# A nanobody against a DJ-1/PfpI domain protein, change by change

The target is a DJ-1/PfpI domain-containing protein from an Alphaproteobacteria bacterium, and the sequence shown may be just one of its domains.

Target sequence: MLVLPGGVKALEKLRQEKHVPAFIARWNERRKPIASTCHGAQLLISAKVAKGRKLSAYYSIEDDVNNAGAQYVNAPFVVDGNLVSSPHYQWMGEWMNAAIDLARKA

Starting nanobody (VHH): QVQLQESGGGLVQAGGSLRLSCAASGSTFGISNMGWYRQAPGKQRELLASIDKKGNAVYADSVKDRFTISRDNAKNTVYLQINSLKPEDTAVYYCNSFLMISEYYARQYWGQGTQVTVSS

The two are predicted to dock like this:
């Protein structure tokens, strides 16, 4: 399972490293589980794997998610295929339970 | 502060349908998401569906073909239409809401629950 945690400073650097978005894209092409939270959706956007999906992310990047061709949902967690996403650490329990359930089905 | 009141539960035959309602009262304009959970005896509470204030809905895979969440903002009410009911859908169904109290936190509110019992 690939986990994309929050932390806007770290994610700003990681999304500029070509091999990071490329790895995420290959991981997603294999339909392997992805769990993203908070600003972690920035990596999904840079990897070009957000388009056509429902997902949640940190509340302040809703427009970024929608403009990337995804559908932003403000919910404790959102499951869309191999992707489980959450907007904030307060939902870590719910988010990680859903991510584990997704990984068990894979 | 938000109060949630569920209704619409009851006894139904397998293959039947129910429409659950959850009316929100109090400081409802800050509500960012409303959802439905259920808990069967001896099971963990599971999320079934949620809908945000813009009408974006998400569903658990186990129910996405049979259950529909909807929202009436004028009545501060969320609905769960539950179709093609099976005995394994027997549970207490809880309404839930999230109220944003800061840019970093939401406060969670729960209803008392409504019993759904599906007989064969």
């Amino acid at each position: 399972m690939l986990v994309l945690p929050g932390g806007v400073k770290a994610l700003e650097k990681l999304r500029q490293e070509k091999h990071v978005p490329a790895f995420i894209a290959r991981w997603n092409e294999r339909r392997k589980p992805i769990a993203s939270t908070c600003h972690g959706a920035q990596l999904l956007i840079s990897a070009k794997v957000a388009k056509g999906r429902k997902l949640s992310a940190y509340y302040s990047i809703e427009d970024d998610v929608n403009n990337a061709g995804a559908q932003y949902v403000n919910a404790p967690f959102v499951v869309d295929g191999n992707l489980v996403s959450s907007p904030h650490y307060q939902w870590m329990g719910e988010w990680m339970n859903a991510a584990i359930d997704l990984a068990r089905k894979a | 502060q938000v109060q949630l009141q569920e209704s619409g539960g009851g006894l139904v035959q397998a293959g039947g349908s129910l429409r659950l309602s959850c009316a929100a009262s109090g400081s409802t304009f800050g509500i960012s998401n409303m959802g439905w959970y259920r808990q069967a005896p001896g099971k963990q509470r599971e999320l079934l569906a949620s809908i945000d204030k813009k009408g974006n809905a998400v569903y658990a895979d186990s129910v996405k073909d049979r259950f529909t969440i909807s929202r009436d903002n004028a009545k501060n009410t969320v609905y769960l239409q539950i179709n093609s009911l099976k005995p394994e859908d027997t549970a207490v169904y809880y309404c839930n809401s999230f109220l944003m109290i800061s840019e970093y936190y939401a406060r969670q509110y729960w209803g008392q629950g409504t019993q759904v019992t599906v007989s064969s």

The site consists mostly of loops, around target Y58 and Y59, Q71 to V78, and H88 to W91, with target E62 on a helix. The nanobody meets it mainly through CDR2 and CDR3.

Numbering is sequential along each chain and follows no antibody scheme. Residues belong to the binder unless marked as the target's. Every structure and outcome here is computed rather than measured, with effects judged by comparing predicted interfaces. Each design is built on and compared with the best so far, called the reference, which at first is the starting nanobody.

## 1. K54M and Y104R

Q: What happens with K54M in CDR2 and Y104R in CDR3?

A: The pair is expected to hurt and is dropped. In the reference, binder K54 forms a salt bridge with target E62, while Y104 rests on target Y58 and hydrogen-bonds through its backbone to target H88. The new design has no reliable pose, and neither change can be blamed alone.

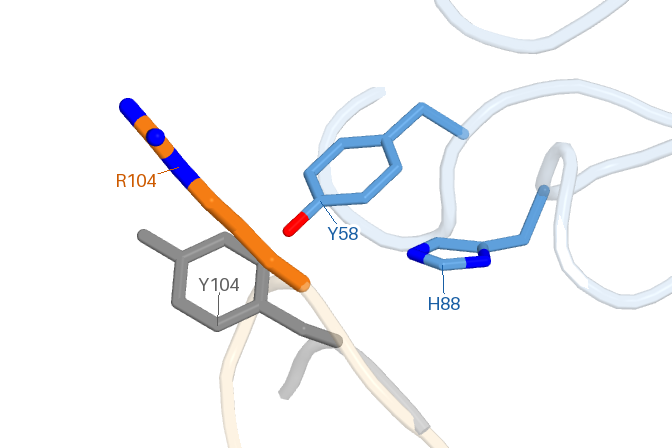
Y104R beside target Y58 and H88, with the old side chain gray, the new one orange and the target's residues blue. Dashes in these pictures mark polar contacts in a single prediction; the description keeps to bonds found in a majority of the models.

## 2. Y105E and A106K

Q: How does CDR3 respond to Y105E with A106K?

A: The design ties in silico, so the reference stays. Position 105 loses its packing on target H88. A106 had a backbone hydrogen bond to target Q90 and lay against target W91, whereas K106 only grazes target H88 and Q90. Elsewhere D52 loses a hydrogen bond, but new contacts, including M100 against target W91, may compensate.

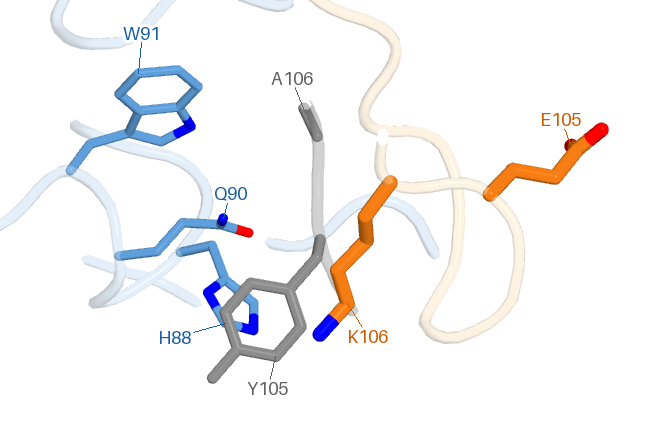
A106K and Y105E near target H88, Q90 and W91.

## 3. N33L

Q: What does N33L do in CDR1?

A: It is expected to make little difference and is not kept. Leucine retains asparagine's packing on target N74 and A75 and extends it to target P76 and W91, while Q108 gains a hydrogen bond to the backbone of target Q90. However, both position 33 and D52 lose their bonds to the backbone of target N74. The gains and losses appear to cancel.

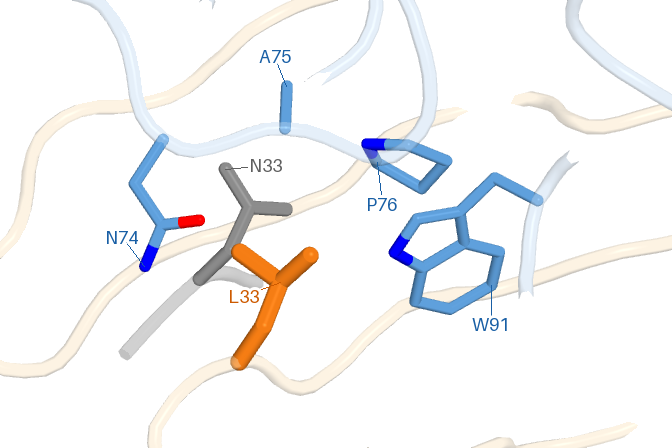
N33L with target N74, A75, P76 and W91.

## 4. F98I

Q: How does F98I in CDR3 fare?

A: It underperforms in silico, and F98 stays. The phenylalanine lies against target P76 and W91, and with isoleucine the binder cannot be placed with confidence. Proline and tryptophan both pack well against aromatic rings, so a shorter, branched side chain is probably a poor substitute.

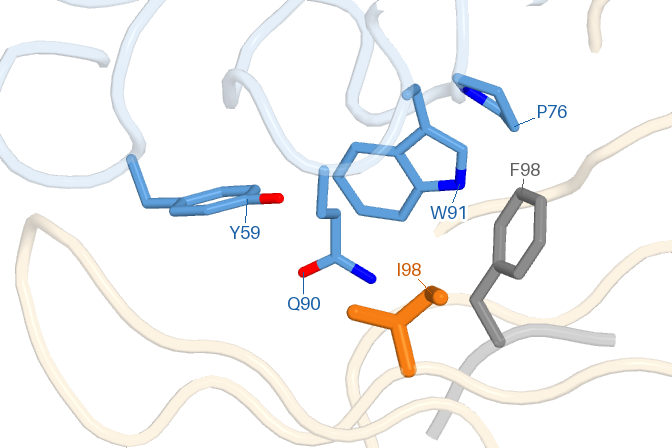
F98I among target Y59, P76, Q90 and W91.

## 5. V58L

Q: What follows from V58L, one extra carbon in CDR2?

A: This change is expected to hurt and is discarded. Valine sits against target V73 and V78, while the leucine design yields no dependable pose. Both side chains are hydrophobic, which suggests that size and shape matter on this patch.

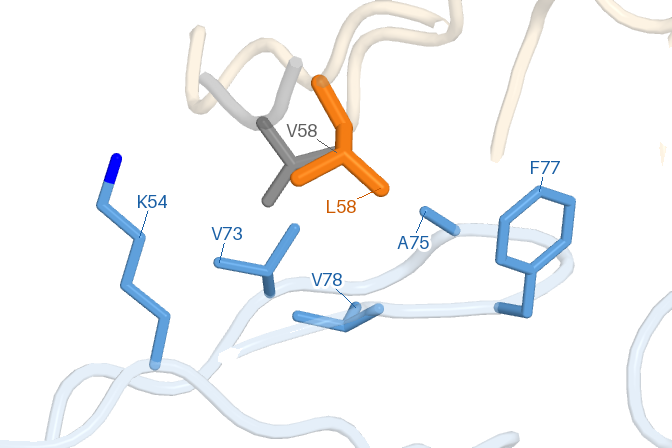
V58L with target K54, V73, A75, F77 and V78.

## 6. K54H

Q: What about K54H in CDR2?

A: Histidine underperforms in silico, so lysine remains. The reference has the salt bridge to target E62, and the new complex is too uncertain to interpret. Histidine is shorter and mostly uncharged at neutral pH. Like the methionine tried earlier, it probably cannot replace that charge pairing.

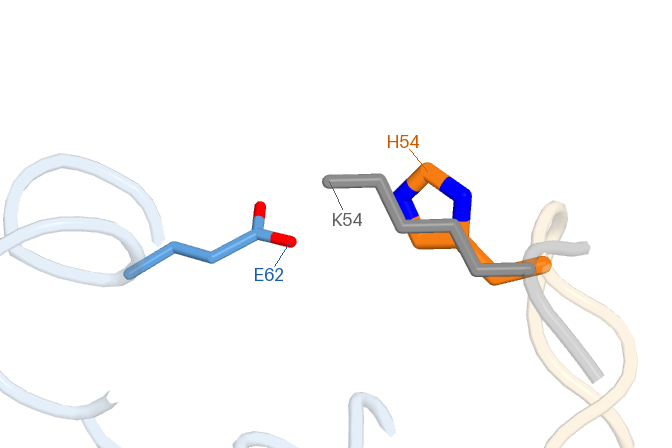
K54H beside target E62.

## 7. S32L and E103Y

Q: Where do S32L in CDR1 and E103Y in CDR3 leave the design?

A: It comes out about level in silico, and neither change is kept. S32 only brushes target N74, and L32 has no lasting contact. Y103 preserves the backbone hydrogen bond to target Y58, packs against that residue and adds a backbone bond to target H88. Bonding through the main chain may be why this position tolerates a different side chain.

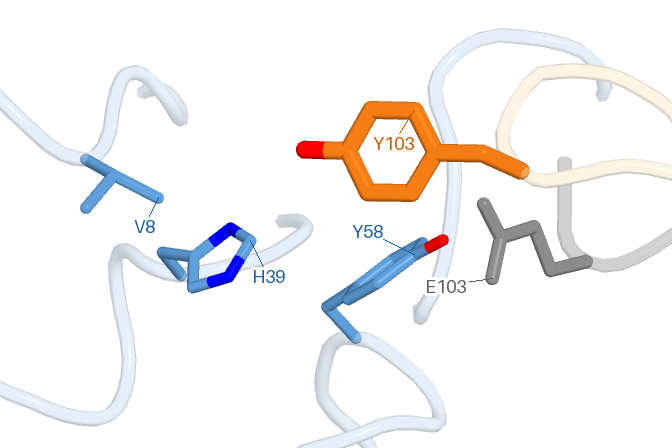
E103Y with target V8, H39 and Y58.

## 8. N33K

Q: How does N33K in CDR1 compare with the reference?

A: It is expected to hurt and is set aside. Asparagine bonds to the backbone of target N74 and packs against target N74 and A75, but lysine gives no trustworthy pose. Leucine lost that bond without a net penalty, so the likelier problem is a long, charged side chain in close quarters.

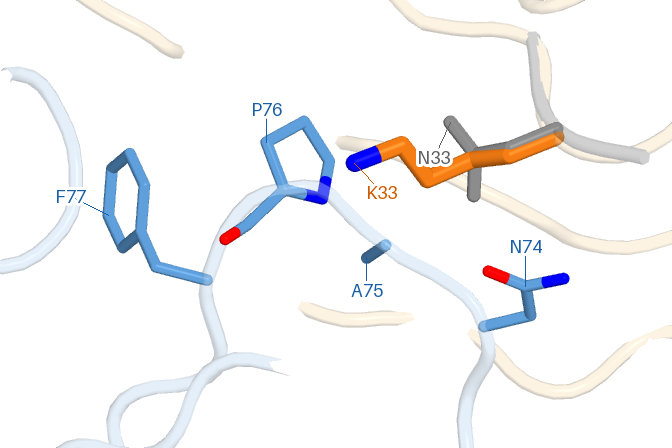
The N33K variant laid onto the earlier design's pose, with target N74, A75, P76 and F77.

## 9. N56A

Q: What is the effect of N56A in CDR2?

A: The design underperforms in silico, and N56 stays. Asparagine hydrogen-bonds to target Q71 and the backbone of target Y72, and leans on target Q71 and V73. The alanine design has no clear pose. A methyl group cannot make those bonds and presumably covers less of the surface.

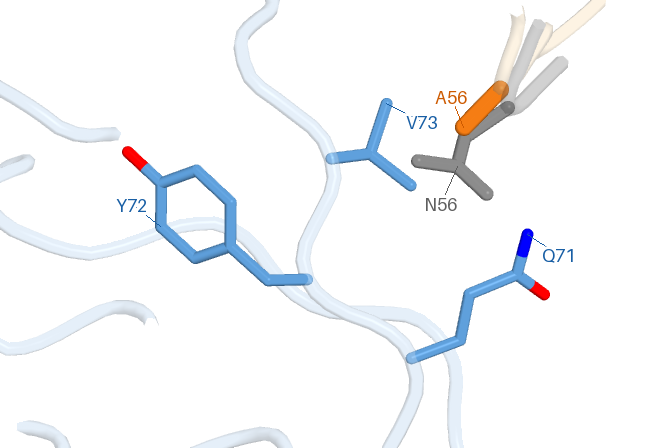
N56A with target Q71, Y72 and V73.

## 10. A57T

Q: And A57T, next door in CDR2?

A: It outperforms in silico by a wide margin and becomes the reference. Alanine and threonine make the same backbone hydrogen bond to target K54, so the contacts do not explain the gain. One possibility is that threonine, which favors extended backbones, steadies this stretch.

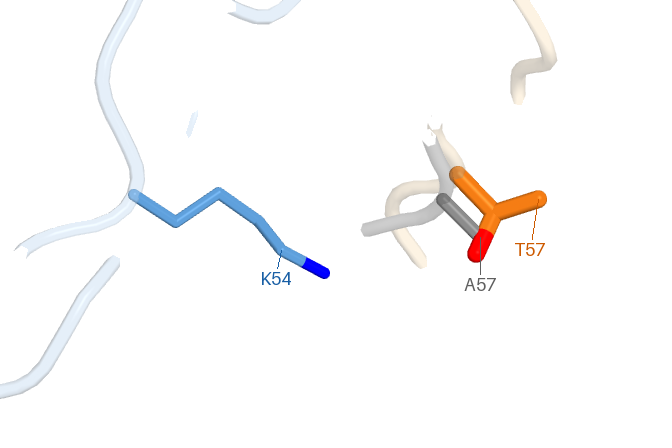
A57T beside target K54.

## 11. I101L and Y105E

Q: With T57 in place, what do I101L and Y105E do in CDR3?

A: Together they are expected to help, and both enter the reference. Before and after, position 101 only skims target Y59 and position 105 only skims target H88. These contacts offer no explanation, and the credit cannot be given to either change alone.

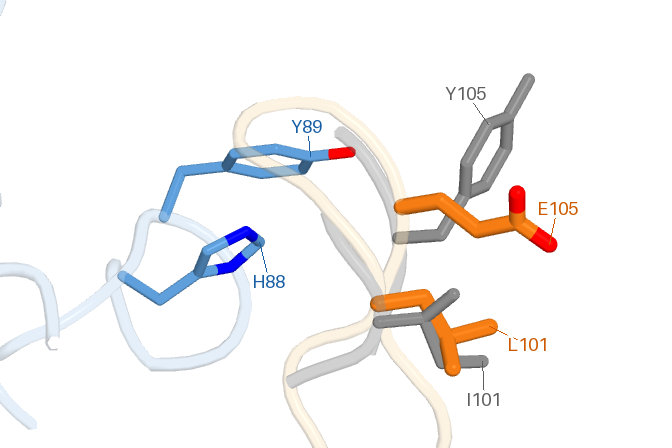
Y105E and I101L with target H88 and Y89.

## 12. S50D

Q: What comes of S50D in CDR2?

A: It is expected to hurt badly and is dropped. Serine fits against target A75, and the aspartate design has no reliable placement. A larger, charged group pressed against this nonpolar residue would probably shed water without finding a partner.

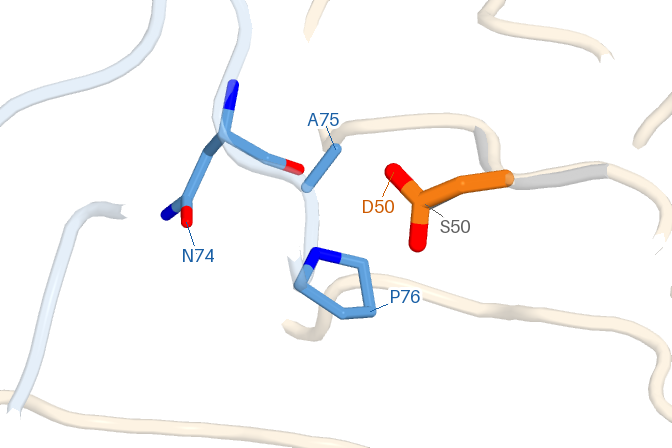
The S50D variant laid onto the earlier design's pose, with target N74, A75 and P76.

## 13. Y104S

Q: How does CDR3 take Y104S?

A: The design underperforms heavily in silico, so Y104 stays. In the current reference, its backbone hydrogen-bonds to target Y89. Serine makes only glancing contact with target H88 and Y89, while M100 loses its packing on target Y58 and E103 its packing on target H39. The spread of these losses suggests that the ring supports the loop's shape.

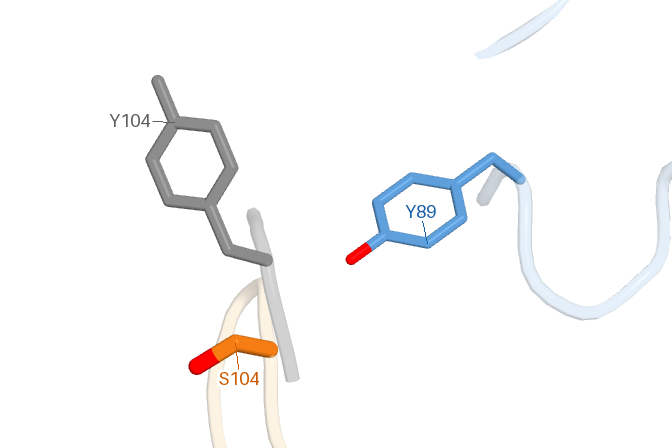
Y104S beside target Y89.

## 14. E105R

Q: What if E105R reverses a charge in CDR3?

A: The reversal is expected to hurt greatly and is not kept. Either residue scarcely reaches target H88, yet framework Y37 loses its hydrogen bond and packing with target E94. The local contacts do not explain this, though the charge may influence how the whole binder sits.

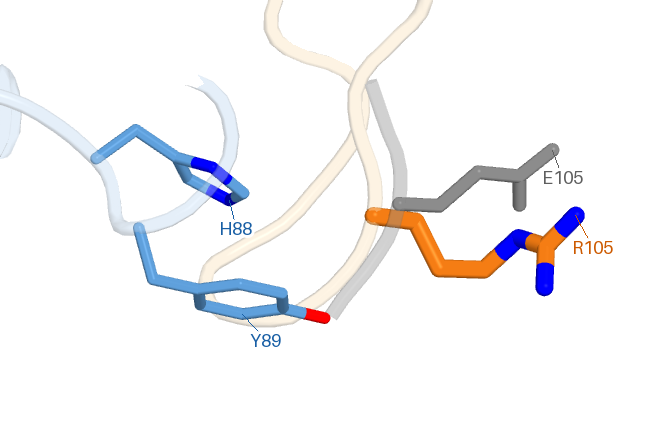
E105R with target H88 and Y89.

## 15. S50Q and E105R

Q: What happens when S50Q in CDR2 accompanies E105R?

A: This design also underperforms by a long way in silico, and the reference holds. S50's packing on target A75 and E105's faint contact with target H88 give way to an uncertain pose. Glutamine may crowd position 50, but E105R is already damaging alone, so the share of S50Q is unknown.

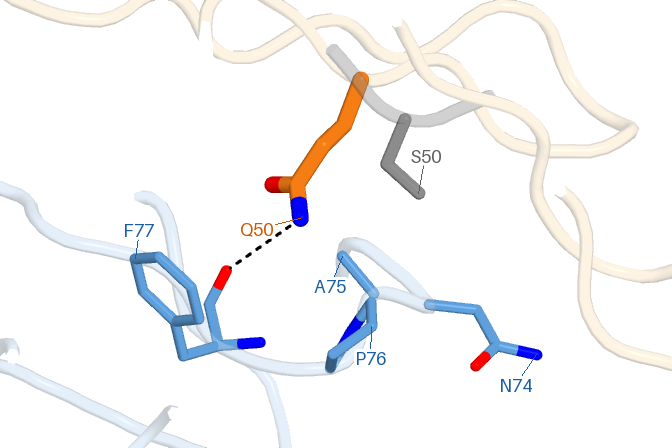
S50Q with target N74, A75, P76 and F77.

## 16. N56Q and S102M

Q: How do N56Q in CDR2 and S102M in CDR3 fare together?

A: They are expected to hurt severely and are discarded. Q56 keeps the contacts with target Q71 and V73 and adds a bond to the backbone of target Y72, and D61 gains a salt bridge to target K105. However, M102 lacks serine's backbone bond to target H88, E103 loses contacts with target H39 and Y58, and F98 leaves target A75. The losses cluster in CDR3, but neither change is isolated.

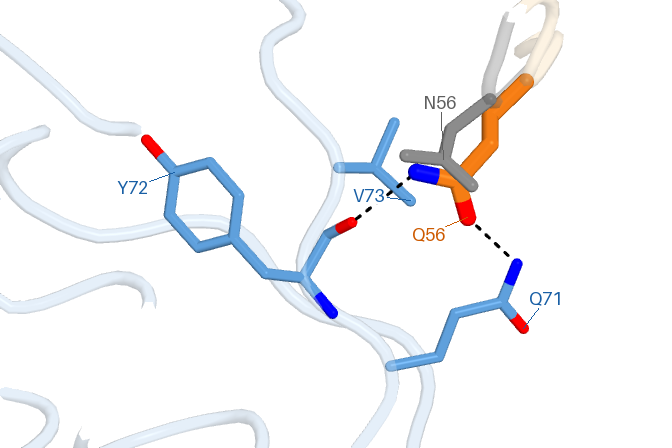
N56Q with target Q71, Y72 and V73.

## 17. N56S

Q: What does N56S do in CDR2?

A: In silico it underperforms sharply, so N56 remains. Asparagine bonds to target Q71 and rests on target V73, whereas serine holds no steady contact. Y37 also parts from target E94, and V58 from target V78. Like alanine, serine seems too short to reach the target here.

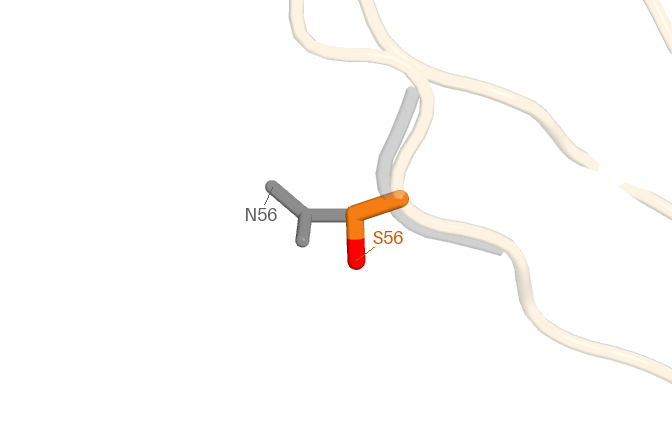
N56S, with the old binder laid onto the new pose and no target residue close enough to be drawn.

## 18. M100E

Q: What is the result of M100E in CDR3?

A: It is expected to help and becomes the reference. Methionine packs against target Y58, Y59, P87 and H88. Glutamate keeps the packing on target Y59 and H88 and adds hydrogen bonds to target N74 and Q90, polar partners that plausibly suit a carboxylate. Elsewhere, binder K54 gains packing on target E62, and N56 loses its bond to target Q71.

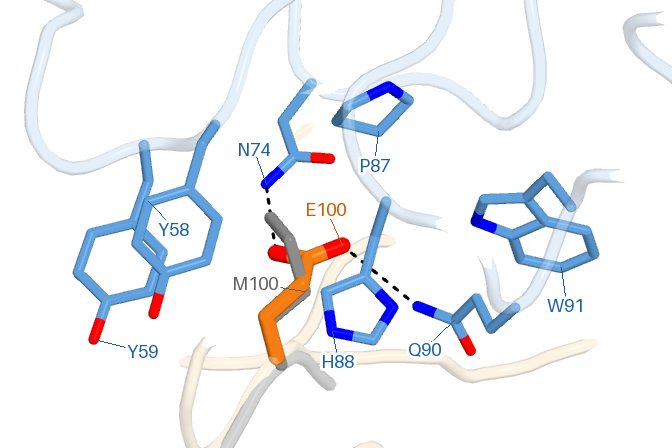
M100E among target Y58, Y59, N74, P87, H88, Q90 and W91.

## What this target wants

The best design overall carries A57T, M100E, I101L and Y105E. It far outperforms the starting nanobody in silico, and its interface is predicted with confidence.

Final sequence: QVQLQESGGGLVQAGGSLRLSCAASGSTFGISNMGWYRQAPGKQRELLASIDKKGNTVYADSVKDRFTISRDNAKNTVYLQINSLKPEDTAVYYCNSFLELSEYEARQYWGQGTQVTVSS

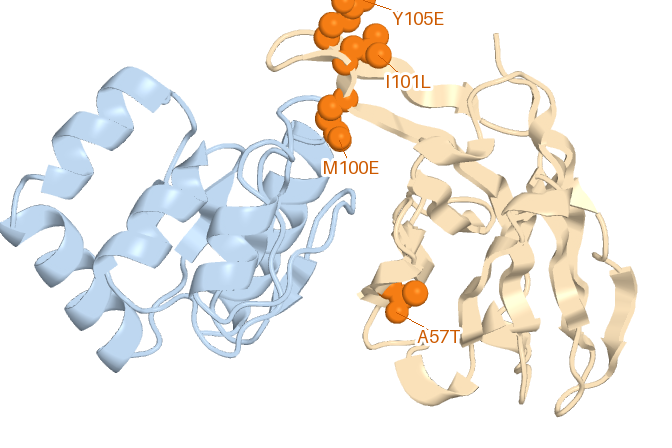
The whole final complex, with the target pale blue, the binder pale orange and the side chains that differ from the start as orange spheres.

In CDR2, the predictions favor a small, neutral serine at 50 against target A75, a lysine at 54 to pair with target E62, and a compact valine at 58 on target V73 and V78. D52 and N56 bond to the backbone of target N74 and Y72, respectively. Threonine at 57 brings the largest predicted gain, although its contacts do not show why.

In CDR3, they favor an aromatic ring at 98 against target P76 and W91, a glutamate at 100 reaching target N74 and Q90, and a tyrosine at 104. The backbone from 102 to 104 holds target Y58, H88 and Y89. L101 and E105 are favored as a pair, and outside the loops, Y37 and L47 extend the interface to target E94, P76 and F77.

The predictions argue against lysine at 33, aspartate at 50, arginine at 105 and loss of the positive charge at 54. They also disfavor enlarging V58, shortening N56 and removing the rings at 98 or 104.